Researcher: The target is the regulatory protein RecX from Gammaproteobacteria: MKSEKMCGRDIRLVAMNYLARREHSCLELSQKLSRRFPNDLRKIYAEVDRLTDEGLQSDTRMAEAFIRARSNRGQGPAKIRKELQAKGLSDRDISWGFEETKVDWFALAEQVARKKFGVLSEQDKDLQSRARVTRFLQQRGFSYDHIASFY

The starting nanobody, numbered sequentially, is: QVQLVESGGGLVQAGGSLRLSCAASGRTDSRYAMAWFRQAPGKEREFVAAVYIIGETEYADSVKGRFTISRDNAKNTVFLQMNSLKPEDTAVYYCAAGRWSETGSSPDSYAYWGQGTQVTVSS

Here is the predicted structure of the unmutated complex.
């Protein structure tokens, strides 16, 4: 049977492979490891805590990386916040991530709308056309203020 | 640095219920375990319950089945729902947060502590 030291080394190696591919939240990393090592929760907590102490895992770096990646795919801040909350981040760390990334959500909303619908012509300025664009961007996580700014 | 502020304590009749809350403020790296401890007059501080980041829980035998610990990661808040309260539950209840160690029932597992909230259960 494997010793407890050997199992802990396996957990650390798997965790480091996850972190080498991208940033992970503490909750996200712990959940992935618990699926791989379902009988070793105490060892998982110990190894993830050590990785956090070493700076290899960081919730704040994960938030920043996630916001950049999702905004580059045209997602708005409300959807990004909801997803980060599901990954176990606090509202304070999420807000800090938004402050650090400095995404121009007004410009992004316009860019996303233009990419999906093209340049709005004079025929497209009616109320139904605006409602369709607004619903699409709201579903992407943009606020009404972001959307209204380019009408 | 982490500050922990407990609330929800008070006076209650035996058989009654209370819900304690503990809000953590500041940026925290102490997310692995959050716990409640209590200290009755003339007694040592004792473990009550812990909740770990994945949601696993641990309870002292004296409260098992009557108390429920839970956490809200978005609000950095841990709760203790206390039901079927008994006079022997009377104590100052302390919230704790810490980095992982081999056991969540040891006070040494916790780096941060709240000021405590009084719970008094009258007969």
């Amino acid at each position: 049977m494997k010793s407890e030291k050997m199992c802990g080394r396996d957990i650390r190696l798997v965790a480091m492979n996850y972190l080498a591919r991208r940033e992970h939240s503490c909750l996200e990393l712990s959940q992935k490891l618990s699926r791989r090592f379902p009988n070793d929760l105490r060892k998982i907590y110990a190894e993830v805590d050590r990785l956090t102490d070493e700076g290899l895992q960081s919730d704040t770096r994960m938030a920043e990386a996630f916001i950049r990646a999702r905004s580059n795919r045209g997602q708005g801040p409300a959807k990004i916040r909801k997803e980060l909350q599901a990954k176990g981040l606090s509202d304070r760390d999420i807000s800090w991530g938004f402050e650090e990334t400095k995404v121009d959500w007004f410009a992004l909303a316009e860019q996303v709308a233009r990419k999906k619908f093209g340049v709005l012509s004079e025929q497209d300025k009616d109320l139904q056309s605006r409602a369709r664009v607004t619903r699409f961007l709201q579903q992407r996580g943009f606020s009404y203020d972001h959307i209204a700014s380019f009408y | 640095q982490v500050q922990l502020v407990e609330s929800g304590g008070g006076l209650v009749q035996a058989g009654g219920s209370l819900r304690l809350s503990c809000a953590a403020s500041g940026r925290t790296d102490s997310r692995y375990a959050m716990a409640w401890f209590r200290q009755a007059p003339g007694k040592e501080r004792e473990f009550v319950a812990a909740v770990y980041i994945i949601g696993e829980t641990e309870y002292a035998d004296s409260v098992k089945g009557r108390f429920t610990i839970s956490r809200d990661n978005a609000k950095n808040t841990v709760f203790l729902q206390m039901n079927s309260l008994k006079p022997e539950d009377t104590a100052v209840y302390y919230c704790a947060a810490g980095r992982w160690s081999e056991t969540g029932s040891s006070p040494d597992s916790y780096a941060y502590w709240g000021q405590g909230t009084q719970v008094t259960v009258s007969s």

Modeller: All structures and binding outcomes here are computed predictions, not measurements.

Researcher: The first candidate makes R31I, I53W and R99Y. Binder Arg31 and Arg99 form salt bridges with target Asp59 and Asp53 respectively, while Ile53 rests against target Cys26 and Tyr45. What happens?

Modeller: Predicted binding is far weaker, with no reliable pose. Removing positive charges opposite aspartates may be responsible, though the bulky tryptophan could contribute.

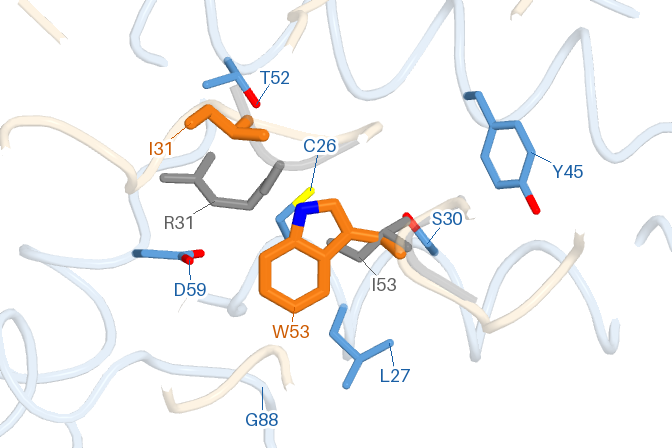
I53W and R31I overlaid on the earlier pose near target Cys26, Tyr45 and Asp59, with old side chains gray, new ones orange and target residues blue. In every panel, a dashed line is a polar contact in that particular model; a bond that most other predictions lack is treated as absent in the text.

Researcher: What about Y32M, I54V and W100G? Tyr32 touches target Cys26, Asp49 and Thr52; Ile54 meets target Ser30 and Tyr45; Trp100 covers target Arg42, Tyr45, Ala46 and Asp49.

Modeller: Predicted binding is about the same, so the start remains the working design. Met32 has no stable contact and Gly100 makes only a backbone hydrogen bond to target Arg42. New contacts may compensate: Val54 adds target Gln31 and Leu41, and binder Ser30 hydrogen-bonds to target Asp59.

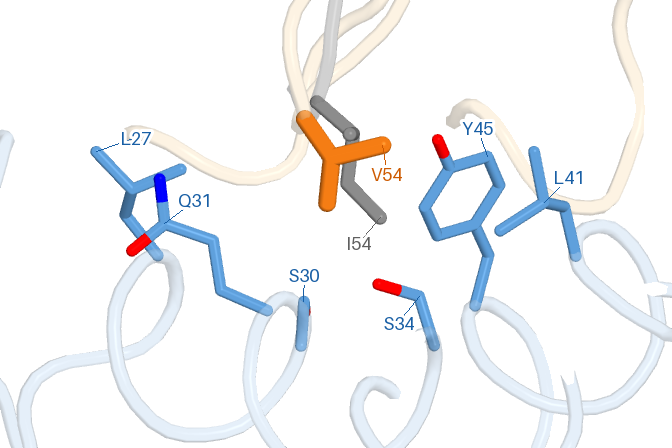
I54V beside target Ser30, Gln31, Leu41 and Tyr45.

Researcher: And Y52W, E56Y and E102W? Tyr52 lies against target Arg42 and Tyr45, Glu56 hydrogen-bonds to that tyrosine, and Glu102 grazes that arginine.

Modeller: That is a large predicted loss. The nanobody cannot be placed with confidence, perhaps because three larger aromatics crowd one patch.

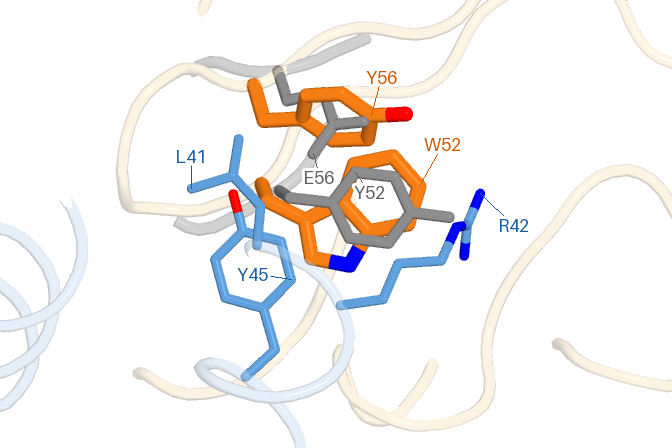
E56Y and Y52W near target Leu41, Arg42 and Tyr45.

Researcher: How do R27Y, I54M and R99N fare? Arg27 brushes target Arg92, Ile54 meets target Ser30 and Tyr45, and Arg99 engages target Asp49 and Asp53.

Modeller: This candidate is predicted to bind more weakly. Tyr27 stays peripheral and Met54 spreads onto target Leu27, Gln31 and Ser34, but Asn99 only hydrogen-bonds to target Asp49. The lost salt bridge probably outweighs the extra packing.

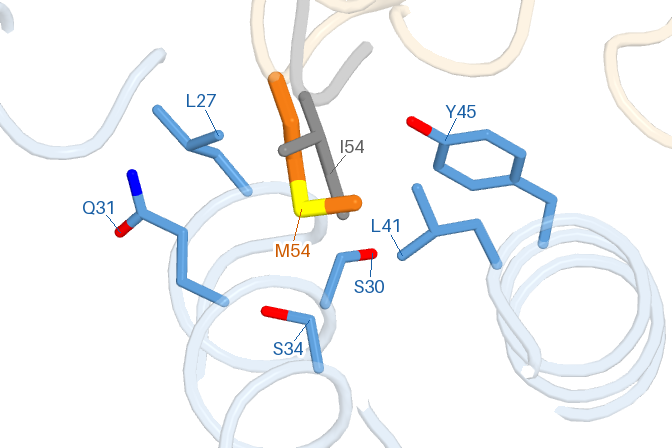
I54M among target Leu27, Ser30, Gln31, Ser34 and Tyr45.

Researcher: What does R31Y do alone, where the arginine pairs with target Asp59?

Modeller: It is expected to hurt badly, and no dependable pose emerges. This acidic surface seems to need the positive charge, which a neutral ring cannot supply.

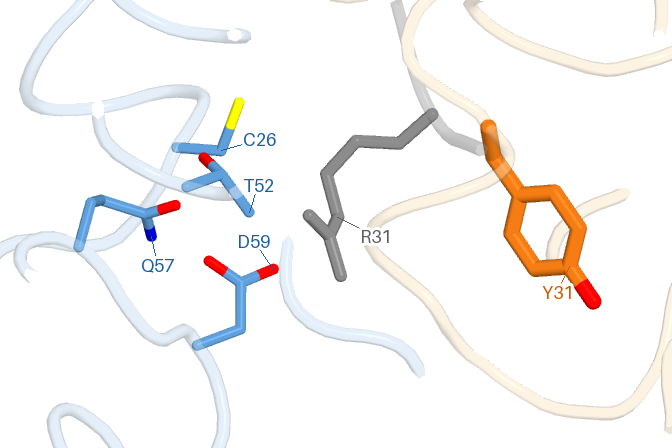
R31Y overlaid on the earlier pose near target Thr52 and Asp59.

Researcher: And R99I alone, where the arginine lies along target Asp49 and pairs with Asp53?

Modeller: Predicted binding is much weaker, and the placement is uncertain. A short, branched hydrocarbon presumably makes a poor partner for two carboxylates.

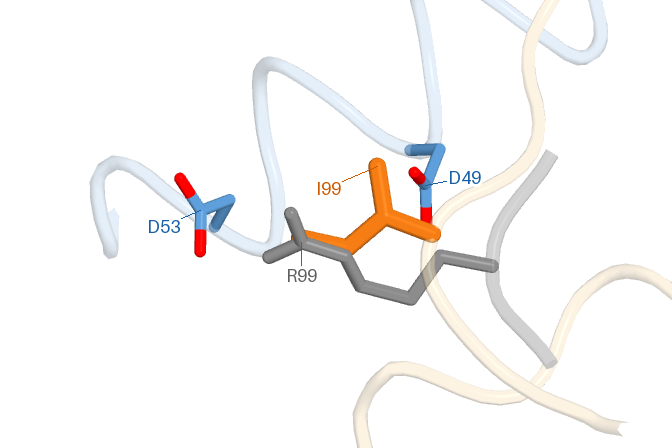
R99I opposite target Asp49 and Asp53.

Researcher: Suppose R99G, at that same acidic pair, comes with R27L and E102S, whose original residues skim target Arg92 and Arg42 respectively?

Modeller: The candidate is predicted to bind far worse. There is no trustworthy pose to inspect, but losing Arg99 could be explanation enough.

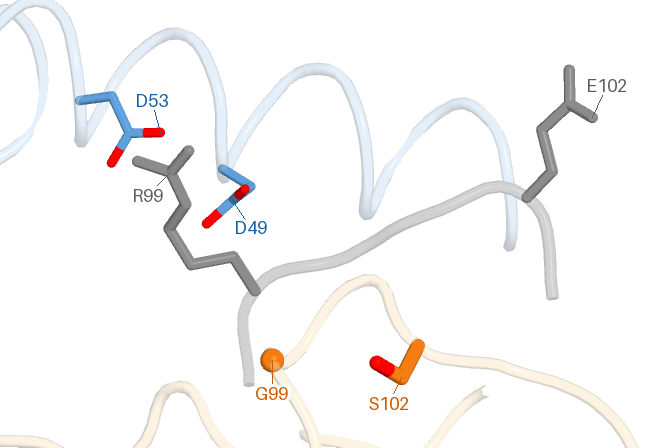
R99G and E102S, shown with target Asp49 and Asp53.

Researcher: What about W100M? The tryptophan covers target Arg42, Tyr45, Ala46 and Asp49, and hydrogen-bonds to that arginine's backbone.

Modeller: It gives a predicted gain and becomes the working design. Met100 touches only target Tyr45, which binder Ile54 leaves. Meanwhile, Arg31 gains target Thr52 and a salt bridge to Asp53, and Glu56 reaches target Leu41. A slimmer, flexible side chain may let the surrounding loops settle better.

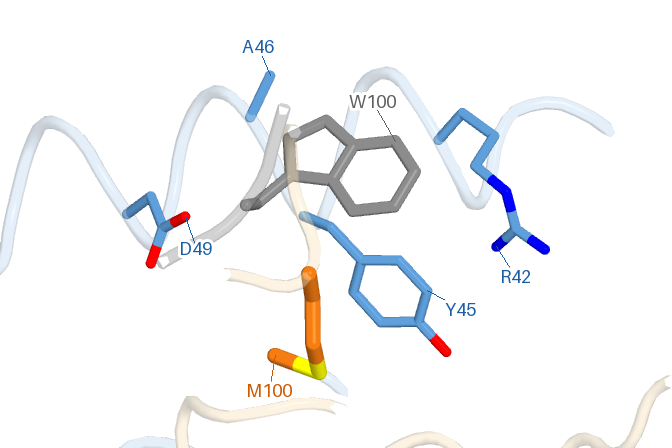
W100M against target Arg42, Tyr45, Ala46 and Asp49.

Researcher: With Met100 in place, what does S101W do? The serine touches target Ala46 and hydrogen-bonds to target Asp49 through both backbone and side chain.

Modeller: Predicted binding hardly changes, so serine stays. Trp101 lies across target Tyr45, Ala46 and Asp49, with a backbone hydrogen bond to Arg42. That seems to be offset by losing the serine's hydrogen bonds and binder Arg99's bridge to target Asp53.

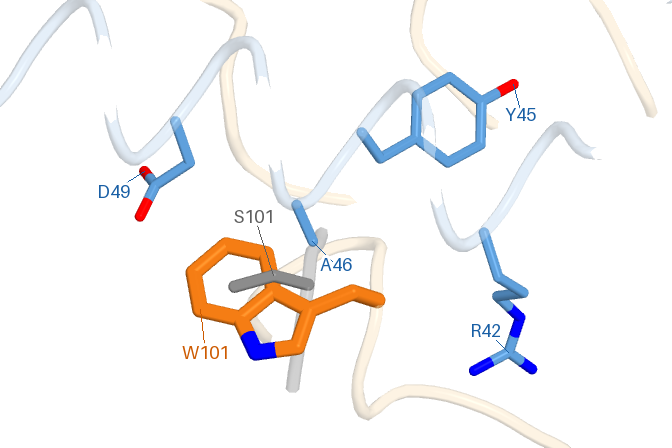
S101W beside target Arg42, Tyr45, Ala46 and Asp49.

Researcher: Next come S30G, I54F and M100Y. Binder Ser30 lightly touches target Cys26, Leu27, Asp59 and Gly88; Ile54 now meets target Leu27, Ser30, Gln31 and Leu41; Met100 rests on target Tyr45.

Modeller: Together they bring a large predicted loss. Gly30 stays marginal and both rings contact target Tyr45, but target Arg42 loses its contacts with binder Tyr52, Glu56 and Glu58. Binder Asp29 also approaches the like-charged target Asp93. The rings may shift the nanobody into poorer charge pairing.

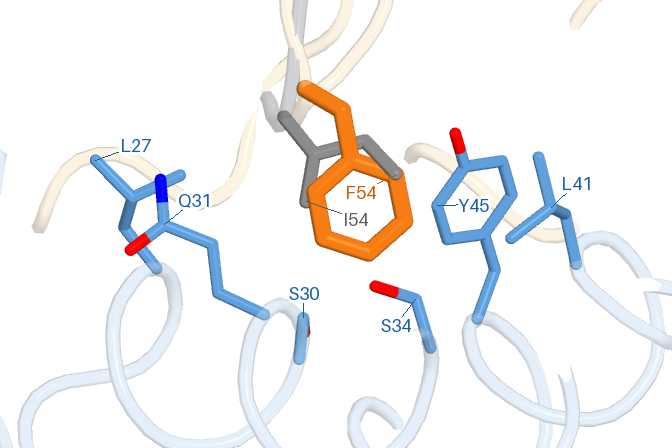
I54F among target Ser30, Gln31, Ser34, Leu41 and Tyr45.

Researcher: What of R31Y, I53Y and R99H? Arg31 now engages target Thr52 and Asp53, Ile53 touches target Cys26 and Leu27, and Arg99 bridges target Asp49 and Asp53.

Modeller: They are expected to hurt greatly, leaving no convincing pose. Histidine is mostly uncharged at neutral pH, so the acidic patch probably loses both positive partners.

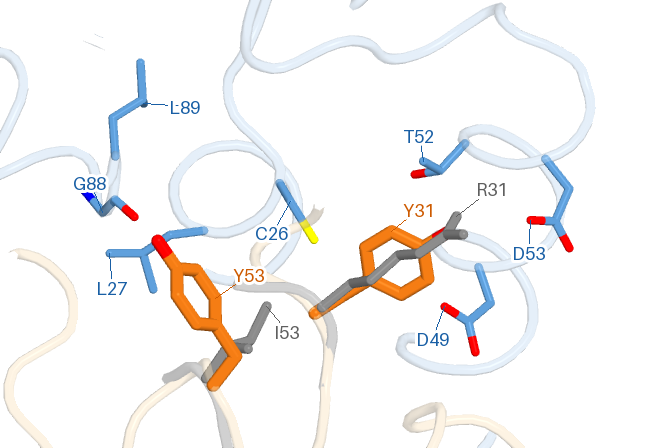
I53Y and R31Y overlaid on the earlier pose near target Cys26, Leu27, Thr52 and Asp53.

Researcher: And Y52D, R99N and M100Y? Tyr52 contacts target Arg42 and Tyr45, Arg99 pairs with those same aspartates, and Met100 meets target Tyr45.

Modeller: Predicted binding is far weaker, and the contacts cannot be read reliably. Losing Arg99's charge and Tyr52's aromatic packing is a plausible cause, though the effects are not separable.

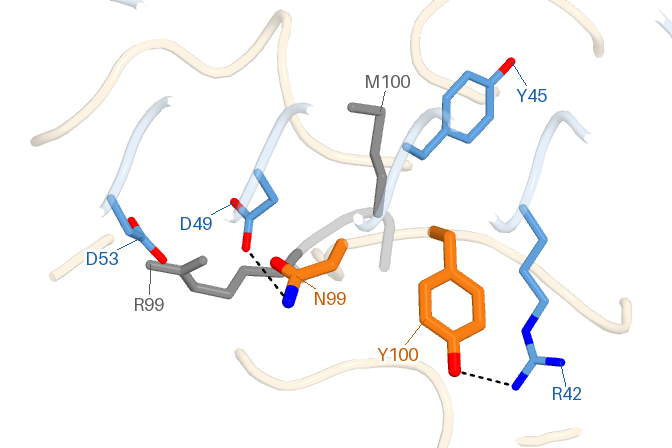
M100Y and R99N near target Arg42, Tyr45, Asp49 and Asp53.

Researcher: How about G26Q, I53V and M100V? Gly26's backbone hydrogen-bonds to target Arg92, Ile53 touches target Cys26 and Leu27, and Met100 sits against target Tyr45.

Modeller: This candidate is predicted to bind worse. Gln26 only grazes target Arg92, both valines contact target Tyr45, and Glu56 loses its salt bridge to target Arg42. The missing hydrogen bond may matter, as may position 53's retreat from target Cys26 and Leu27.

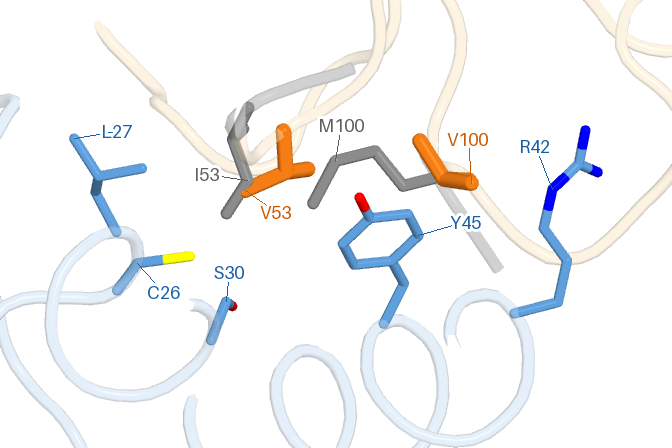
I53V and M100V near target Cys26, Leu27 and Tyr45.

Researcher: What follows from M100T, D108E and Y110F? Met100 touches target Tyr45, while the other two have no lasting target contact.

Modeller: Predicted binding is essentially level, and the working design stays. Thr100 keeps that contact, and Glu108 and Phe110 remain uninvolved, suggesting that methionine is not uniquely suitable.

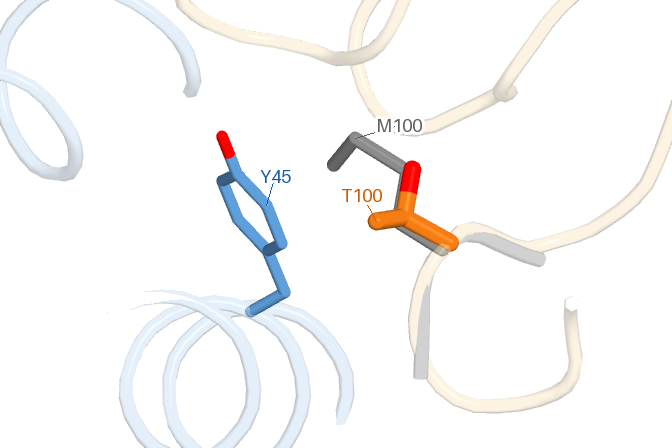
M100T beside target Tyr45.

Researcher: And I54L, E56D and T103E? Ile54 contacts target Leu27, Ser30, Gln31 and Leu41. Glu56 touches target Leu41, pairs with Arg42 and hydrogen-bonds to Tyr45. Thr103 has no regular partner.

Modeller: This candidate is predicted to bind more tightly and becomes the working design. Leu54 meets target Ser30, Gln31 and Tyr45, while Asp56 both hydrogen-bonds to that tyrosine and rests against it. Glu103 brushes target Arg42, which loses its contacts with binder Tyr52 and Glu58. A closer fit around target Tyr45 may explain the gain, but no single replacement can be credited.

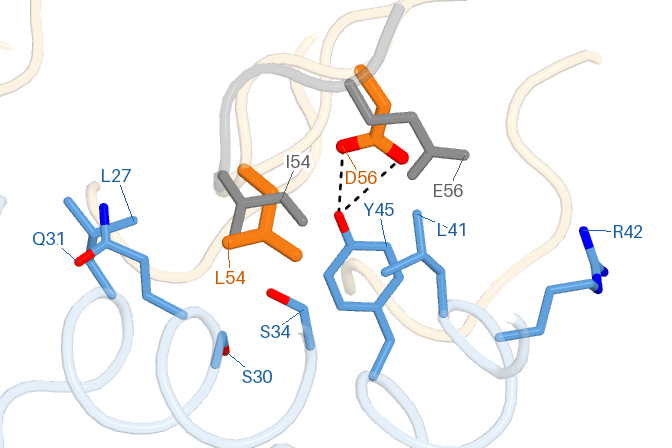
I54L and E56D near target Ser30, Gln31, Arg42 and Tyr45.

Researcher: Which design is best overall?

Modeller: The one carrying I54L, E56D, W100M and T103E. It is predicted to bind far better than the start, with moderate confidence in its interface: QVQLVESGGGLVQAGGSLRLSCAASGRTDSRYAMAWFRQAPGKEREFVAAVYILGDTEYADSVKGRFTISRDNAKNTVFLQMNSLKPEDTAVYYCAAGRMSEEGSSPDSYAYWGQGTQVTVSS

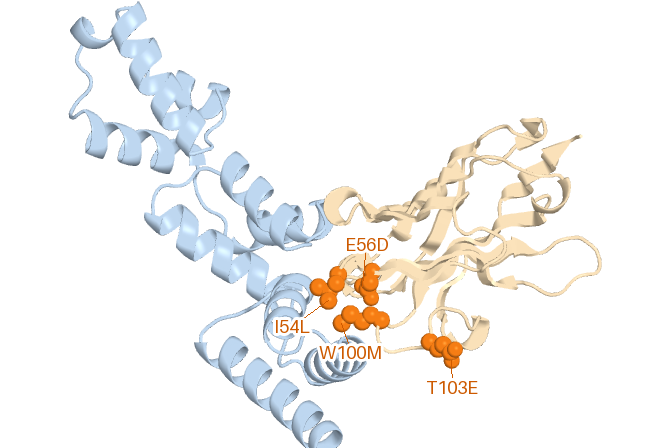
The final complex, with RecX pale blue, the nanobody pale orange and the replaced side chains as orange spheres.

Researcher: So what does this target want from a binder?

Modeller: Above all, the predictions favor arginines at binder positions 31 and 99, facing the acidic patch around target Asp53. Small hydrogen-bonding residues support them: binder Ser30 at target Asp59, and Ser101 at target Asp49. Framework Ala74 adds a backbone hydrogen bond to target Asp91.

Around target Tyr45, they favor binder Tyr52, medium-sized nonpolar side chains at 53, 54 and 100, and a hydrogen-bonding carboxylate at 56, although threonine also appears tolerated at 100. They argue against neutralizing either arginine and, less certainly because those replacements come in combinations, against larger aromatics at 52, 53, 54 and 56. A side chain that touches more of RecX does not necessarily improve predicted binding.